Researcher: An arginine beside a tyrosine-rich strand marks this site on the target, a thioredoxin-dependent peroxiredoxin from Betaproteobacteria.

The target sequence is MTRRILARLAAFGLASIGLSPALAALDIGDPVPKFTATAALGGKAFTYSLADALAKGPVVVYFFPAAGTTDCNIEAHAFAEAMEQFEAVGASVIGVSADDIETLKDFSVKQCQSKFPVAADRSKVVIEGFDAVMQTRPDFANRLSYVVAPNGTVAYYYQNLNPDKHVERMLNALKALPKQTAQR

The starting minibinder is QLPGMSPAEEFELWEETLKRILAEHGISPNNAVAVLRFMQGLPVNPDDDDDDTPEARARRRRQ

A model of the two together, with the target as the first chain:
Amino acid sequence: MTRRILARLAAFGLASIGLSPALAALDIGDPVPKFTATAALGGKAFTYSLADALAKGPVVVYFFPAAGTTDCNIEAHAFAEAMEQFEAVGASVIGVSADDIETLKDFSVKQCQSKFPVAADRSKVVIEGFDAVMQTRPDFANRLSYVVAPNGTVAYYYQNLNPDKHVERMLNALKALPKQTAQR
Amino acid sequence: QLPGMSPAEEFELWEETLKRILAEHGISPNNAVAVLRFMQGLPVNPDDDDDDTPEARARRRRQ
Repeated sequence: MTRRILARLAAFGLASIGLSPALAALDIGDPVPKFTATAALGGKAFTYSLADALAKGPVVVYFFPAAGTTDCNIEAHAFAEAMEQFEAVGASVIGVSADDIETLKDFSVKQCQSKFPVAADRSKVVIEGFDAVMQTRPDFANRLSYVVAPNGTVAYYYQNLNPDKHVERMLNALKALPKQTAQR
Repeated sequence: QLPGMSPAEEFELWEETLKRILAEHGISPNNAVAVLRFMQGLPVNPDDDDDDTPEARARRRRQ
């Protein structure tokens, strides 16, 4: 009896039935991990705290596969060009990838134009916590952007491997936030 | 992985190669779900949006 139960549990677990990967990504209203991470801004490393950023307003947390690639450079440039618009609605921006901090120091200057920080998540703890692993290449983050409300919950998300619309989608979602989410 | 190739260079080469293969099969490289299913040999749903948004997911849950 007991061995049959254990075998069924093991088979169920092994069935990796591929529960469709689904899409167990974070959804509207889900709490996010309030991470700390080493980040680069203007070529200088510092400790970033999402909790400290959320105390000041909503945060765009965007994930990208690999600094220095064509699409990541396009996306970082677009976020940098839009930083005044994010600031006008009380938001800040943090980019996250599995790149090392020395790579991201250079990226923060050349592509992010020293306008917003990028966090080095080599261990992928942050990437996994936001369900942002690229499933076809698990060593890399997916191209996935979140608006996080000041209360630490997902207000919106946008996933597309094309870099072109992430900024627009994030700004639109920020403008739709209820004003009271900025209060604590 | 080629010796001396950075992770970014290796990823870009891989991505360029994958995009060419996907185009030969009529699969959008921007649709992460379709790409994953194609790489796994699973059926690709022609009605899936390239965008993954709360609206797109809500629509799928109602089907």

How should I read the comparisons?

Modeller: The structures are predictions, and each binding verdict is computed from them rather than measured. Each variant is made from the template, the best design so far. Edited residues are the binder's, and their contact partners are the target's.

Researcher: What do the loop edits N30V and D51F do? Asn30 rests against Asn162, while Asp51 hydrogen-bonds to Tyr158 and Asn160 and pairs with that arginine, Arg169.

Modeller: The variant scores far below the template, with no reliable placement on the target. Losing the only salt bridge to Arg169 may contribute.

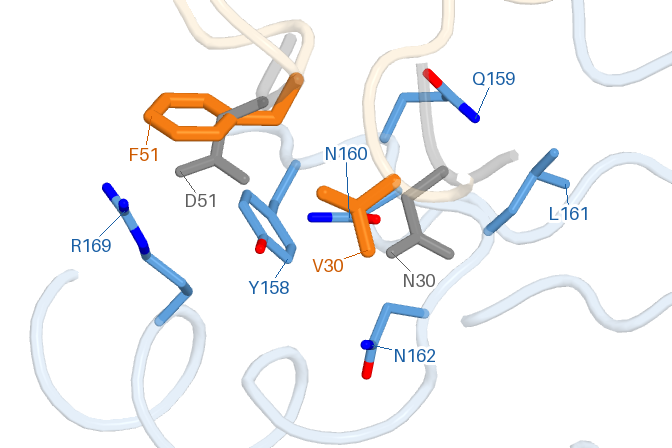
D51F and N30V, old side chains gray and new orange, with target residues including Tyr158, Asn162 and Arg169 in blue. In every panel, a dashed line is a polar contact in that particular model; the text goes by what most predictions agree on, which may be fewer bonds.

Researcher: And N30I with D51N, at the same positions?

Modeller: That scores below the template. Ile30 only grazes Gln159 and Asn160, and Asn51 only Gln159. Neutral asparagine cannot keep the salt bridge, though either edit could be responsible.

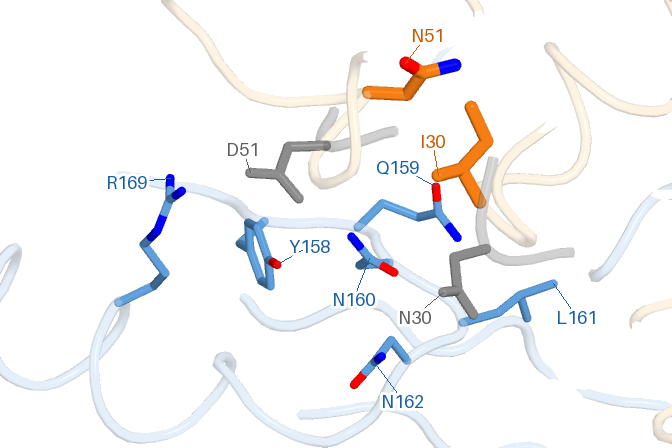
D51N and N30I, with target Gln159, Asn160 and Arg169.

Researcher: What about K19R and A32Q? Lys19 in helix 1 pairs with Asp71, and Ala32 in helix 2 brushes Gln159.

Modeller: They score about level with the template, which stays. Arg19 keeps the salt bridge. Gln32 reaches Leu23, Gln159 and Leu161 and hydrogen-bonds to Asn142, without evident benefit.

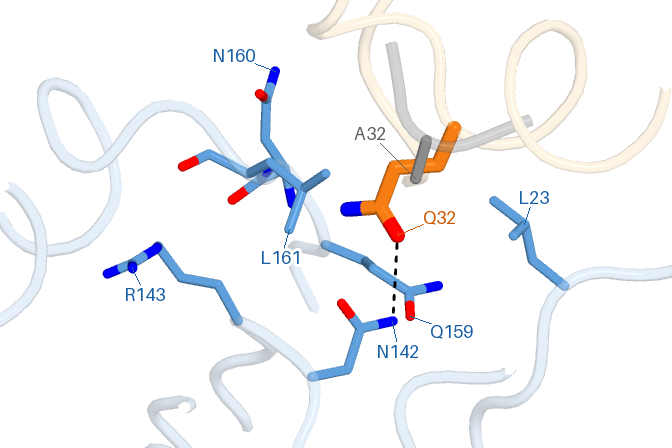
A32Q, with target Leu23, Asn142, Gln159 and Leu161.

Researcher: Suppose A32Q comes with T53D, where the loop's Thr53 lies against Tyr158?

Modeller: This variant scores above the template and replaces it. Gln32 again bonds to Asn142, and Asp53 pairs with Arg169. Since A32Q brought no gain alongside K19R, the new charge pair is the likelier cause.

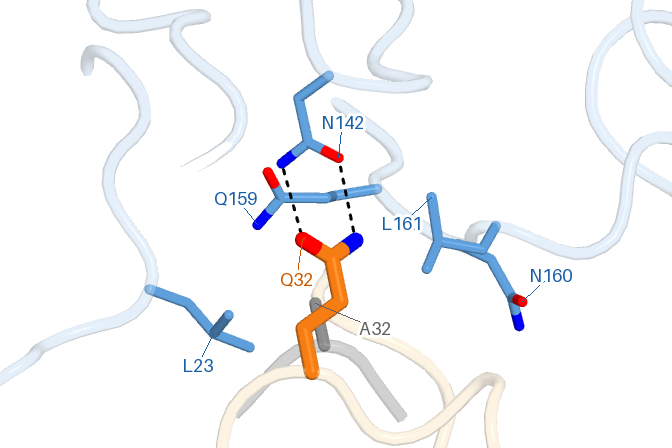
A32Q, with target Leu23, Asn142 and Leu161.

Researcher: What happens with L22E and A23E? Neither helix 1 residue has a steady target contact.

Modeller: The pair scores above the template, and both are kept. The glutamates make no lasting contact either, so nothing direct explains the gain. Elsewhere, binder Phe11 gains Ala66 and Thr69, and binder Asn30 trades Asn162 for Gln159.

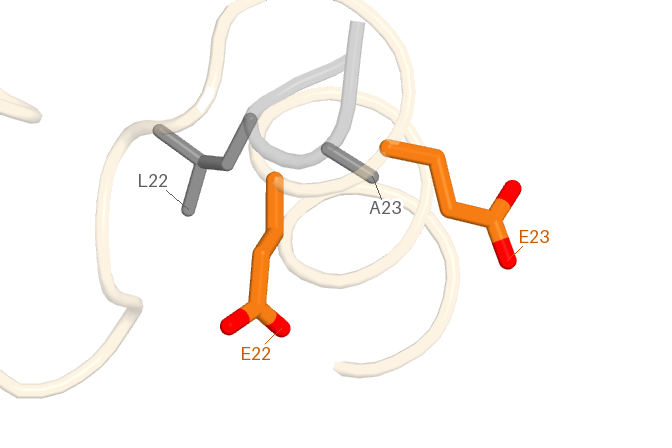
L22E and A23E, with no target residue near enough to draw.

Researcher: And F11Y with N30P? Phe11 in helix 1 nestles among Pro65, Ala66, Thr69, Met134 and Phe140, while Asn30 bonds to Gln159 and the Leu161 backbone.

Modeller: They score below the template. Tyr11 keeps the same neighbours, while Pro30 simply leans on Asn162. The cost could be the lost hydrogen bonds or a hydroxyl in a largely nonpolar pocket.

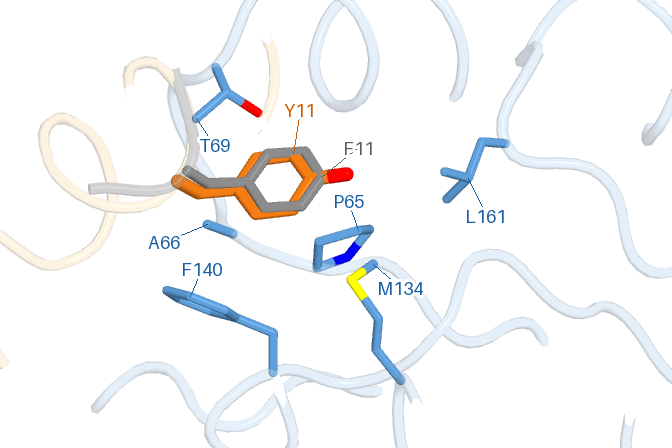
F11Y, with target Pro65, Met134 and Phe140.

Researcher: How do L36E and P54W fare? Leu36 in helix 2 skims Thr136, and Pro54 in helix 3 sits against Ile28, Tyr156 and Tyr157.

Modeller: Their score falls below the template's. Glu36 bonds to Gln135, but Trp54 finds no steady partner, the binder shifts, and its Asp53 loses Arg169. Tryptophan may be too bulky for proline's place.

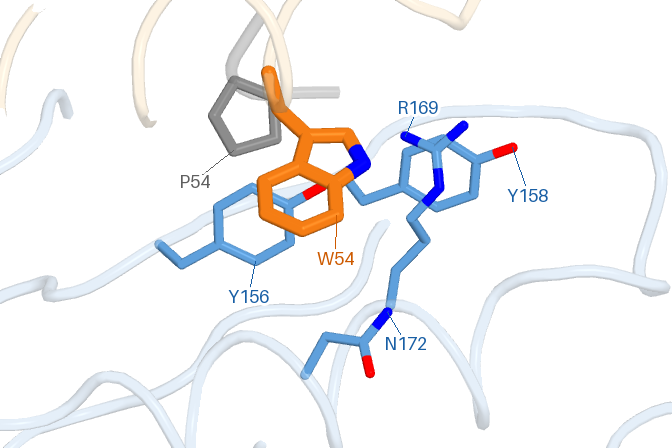
P54W, with target Tyr156, Tyr158 and Arg169.

Researcher: What of N30K with Q32S? Asn30 has its bonds to Gln159 and Leu161, and Gln32 now bonds to Asn142 and the backbones of Gln135 and Thr136.

Modeller: This scores below the template. Lys30 lies against Leu161 and Asn162, and Ser32 hardly reaches Leu161. Both positions lose their hydrogen bonds, serine probably being too short.

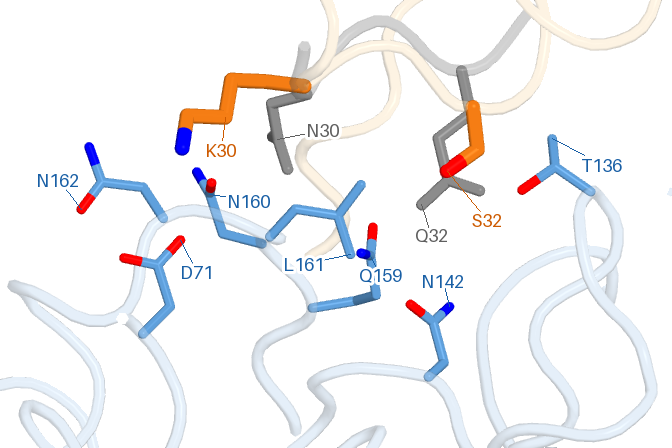
Q32S and N30K, with target Thr136, Asn142, Leu161 and Asn162.

Researcher: And Q32P with D53T, changing that same glutamine and the aspartate paired with Arg169?

Modeller: Together they score below the template. Pro32 touches Gln135 without glutamine's hydrogen bonds, and Thr53 returns to Tyr158 without the salt bridge. Bonds gained elsewhere apparently do not compensate.

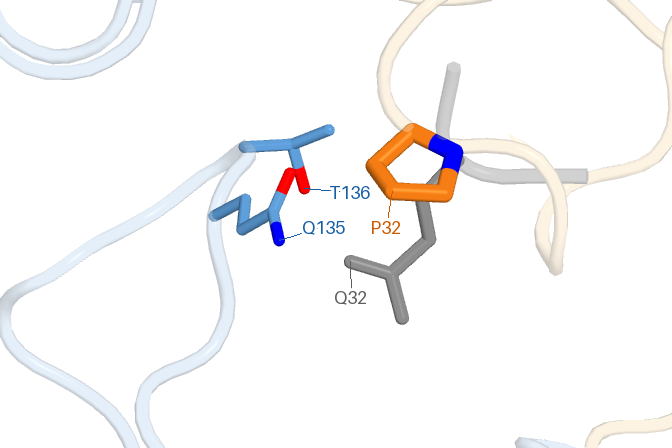
Q32P, with target Gln135 and Thr136.

Researcher: What about N30R and D52F? Asn30 bonds to Gln159 and Leu161, and the loop's Asp52 meets Gln159 backbone to backbone.

Modeller: The result scores below the template. Phe52 keeps the backbone bond and adds packing against Ala25, Tyr157 and Gln159. Arg30 rests on Leu161 and Asn162 without asparagine's bonds, a loss that may outweigh the packing.

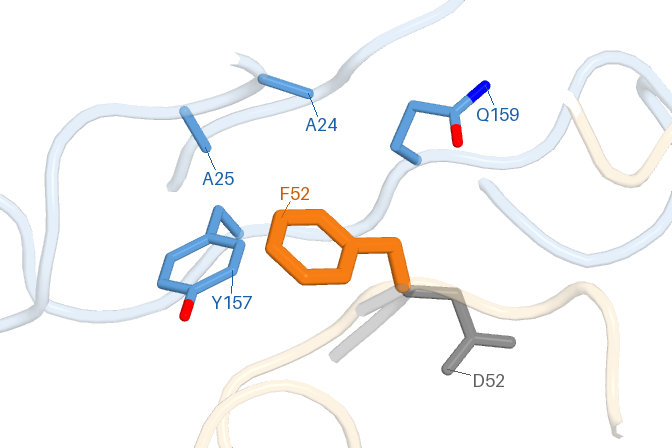
D52F, with target Ala25, Tyr157 and Gln159.

Researcher: And E15R with D51E? Glu15 in helix 1 sits near the like-charged Asp71, while Asp51 now only brushes Gln159.

Modeller: The score is about unchanged, so neither is kept. Arg15 pairs with Asp71, and Glu51 engages Tyr158, Asn160 and Arg169, while binder Gln32 loses its bond to Asn142. The contacts do not readily explain the tie.

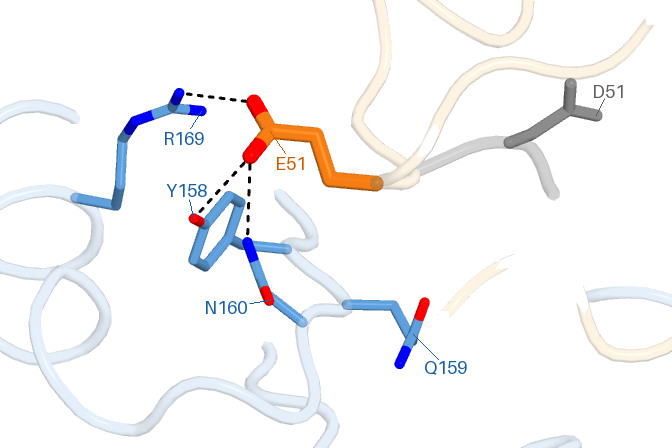
D51E, with target Tyr158, Asn160 and Arg169.

Researcher: What if D52H accompanies P54W? Asp52 has its backbone bond to Gln159, and Pro54 its seat on Ile28, Tyr156 and Tyr157.

Modeller: That variant scores below the template. His52 scarcely meets Gln159, and Trp54 touches both tyrosines but not Ile28. Binder Arg57 also loses its bond to Tyr157, suggesting a poorer fit along the strand.

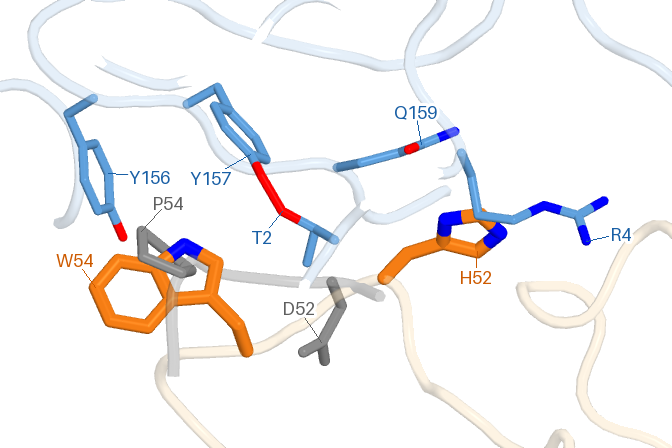
P54W and D52H, with target Tyr156, Tyr157 and Gln159.

Researcher: How about P7R with D52E? Pro7 in helix 1 grazes Ala66, Asp99 and Phe140, and Asp52 has just that backbone bond.

Modeller: They score above the template and are carried forward. Arg7 pairs with Asp99, bonds to the Pro65 and Asp139 backbones, and lies against Ala98 and Phe140. Glu52 keeps the backbone bond and reaches Tyr158, Asn160 and Arg169. Longer side chains meeting opposite charges probably help, though the credit cannot be divided.

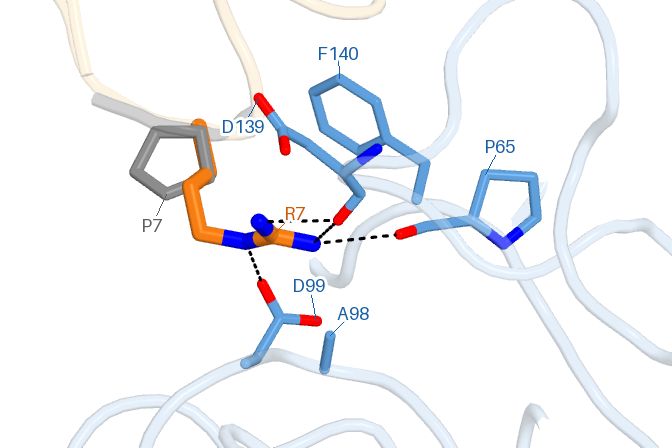
P7R, with target Pro65, Asp99, Asp139 and Phe140.

Researcher: And W14F with E52D? Trp14 in helix 1 covers Thr136 and Arg137 and hydrogen-bonds to the threonine, while Glu52 has those new partners.

Modeller: This pair scores below the template. Phe14 keeps the packing without the hydrogen bond. Asp52 retains only its backbone bond, plausibly for lack of reach.

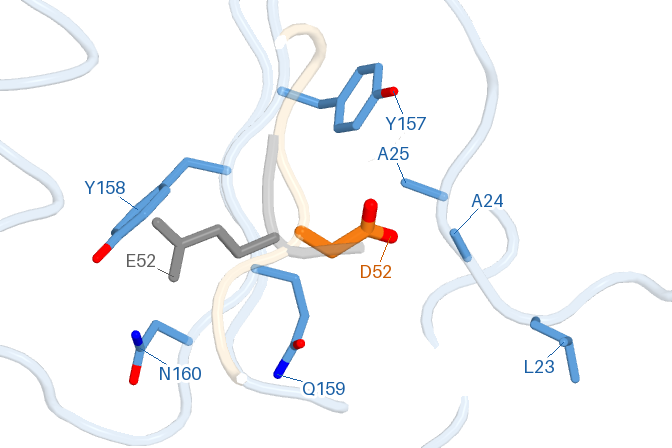
E52D, with target Tyr158, Gln159 and Asn160.

Researcher: What if that same W14F comes with D51G? The backbone of Asp51 now bonds to Gln159.

Modeller: It scores about even with the template, which stands. Phe14 still covers Thr136 and Arg137, and Gly51 keeps the bond, which needs no side chain. This points to E52D as the likelier cause of the previous drop.

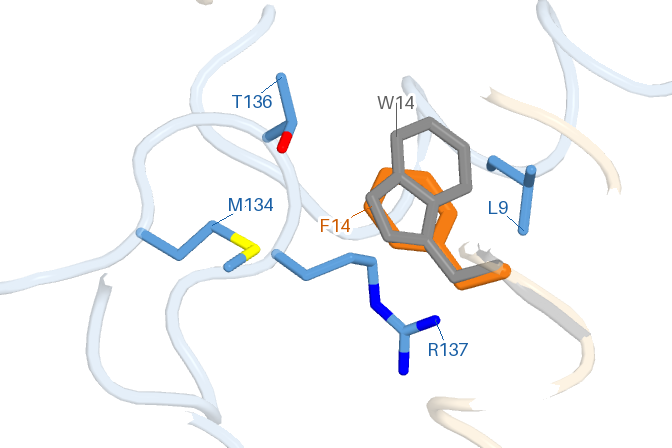
W14F, with target Met134, Thr136 and Arg137.

Researcher: Which design is best overall?

Modeller: The one carrying P7R, L22E, A23E, A32Q, D52E and T53D. It scores far above the start, with a confidently predicted interface.

Its sequence is QLPGMSRAEEFELWEETLKRIEEEHGISPNNQVAVLRFMQGLPVNPDDDDDEDPEARARRRRQ

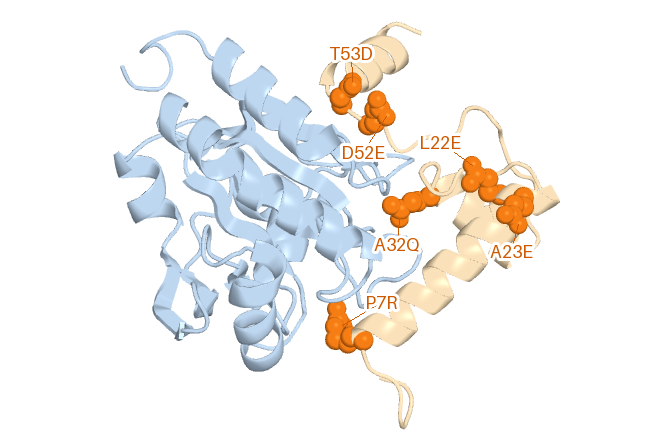
The final complex, target pale blue and binder pale orange, with side chains that differ from the start as orange spheres.

Researcher: What does this target want from a binder?

Modeller: Edits came in pairs, so individual preferences are inferences. In helix 1, the predictions favor arginine at 7 facing target Asp99, phenylalanine at 11 against target Met134 and Phe140, and an aromatic ring at 14. In the middle, they favor the binder's hydrogen-bonding amides, Asn30 and Gln32. Along the target's strand, they favor glutamate at 52 and aspartate at 53, both reaching Arg169, then a compact proline at 54 against the tyrosines. Glutamates at 22 and 23 are favored together for unclear reasons, and position 51 seems tolerant once other acids engage Arg169.

The predictions argue against replacing the binder's Asn30, shortening its Gln32, putting rings at 52 or tryptophan at 54, and leaving target Arg169 without an acidic partner.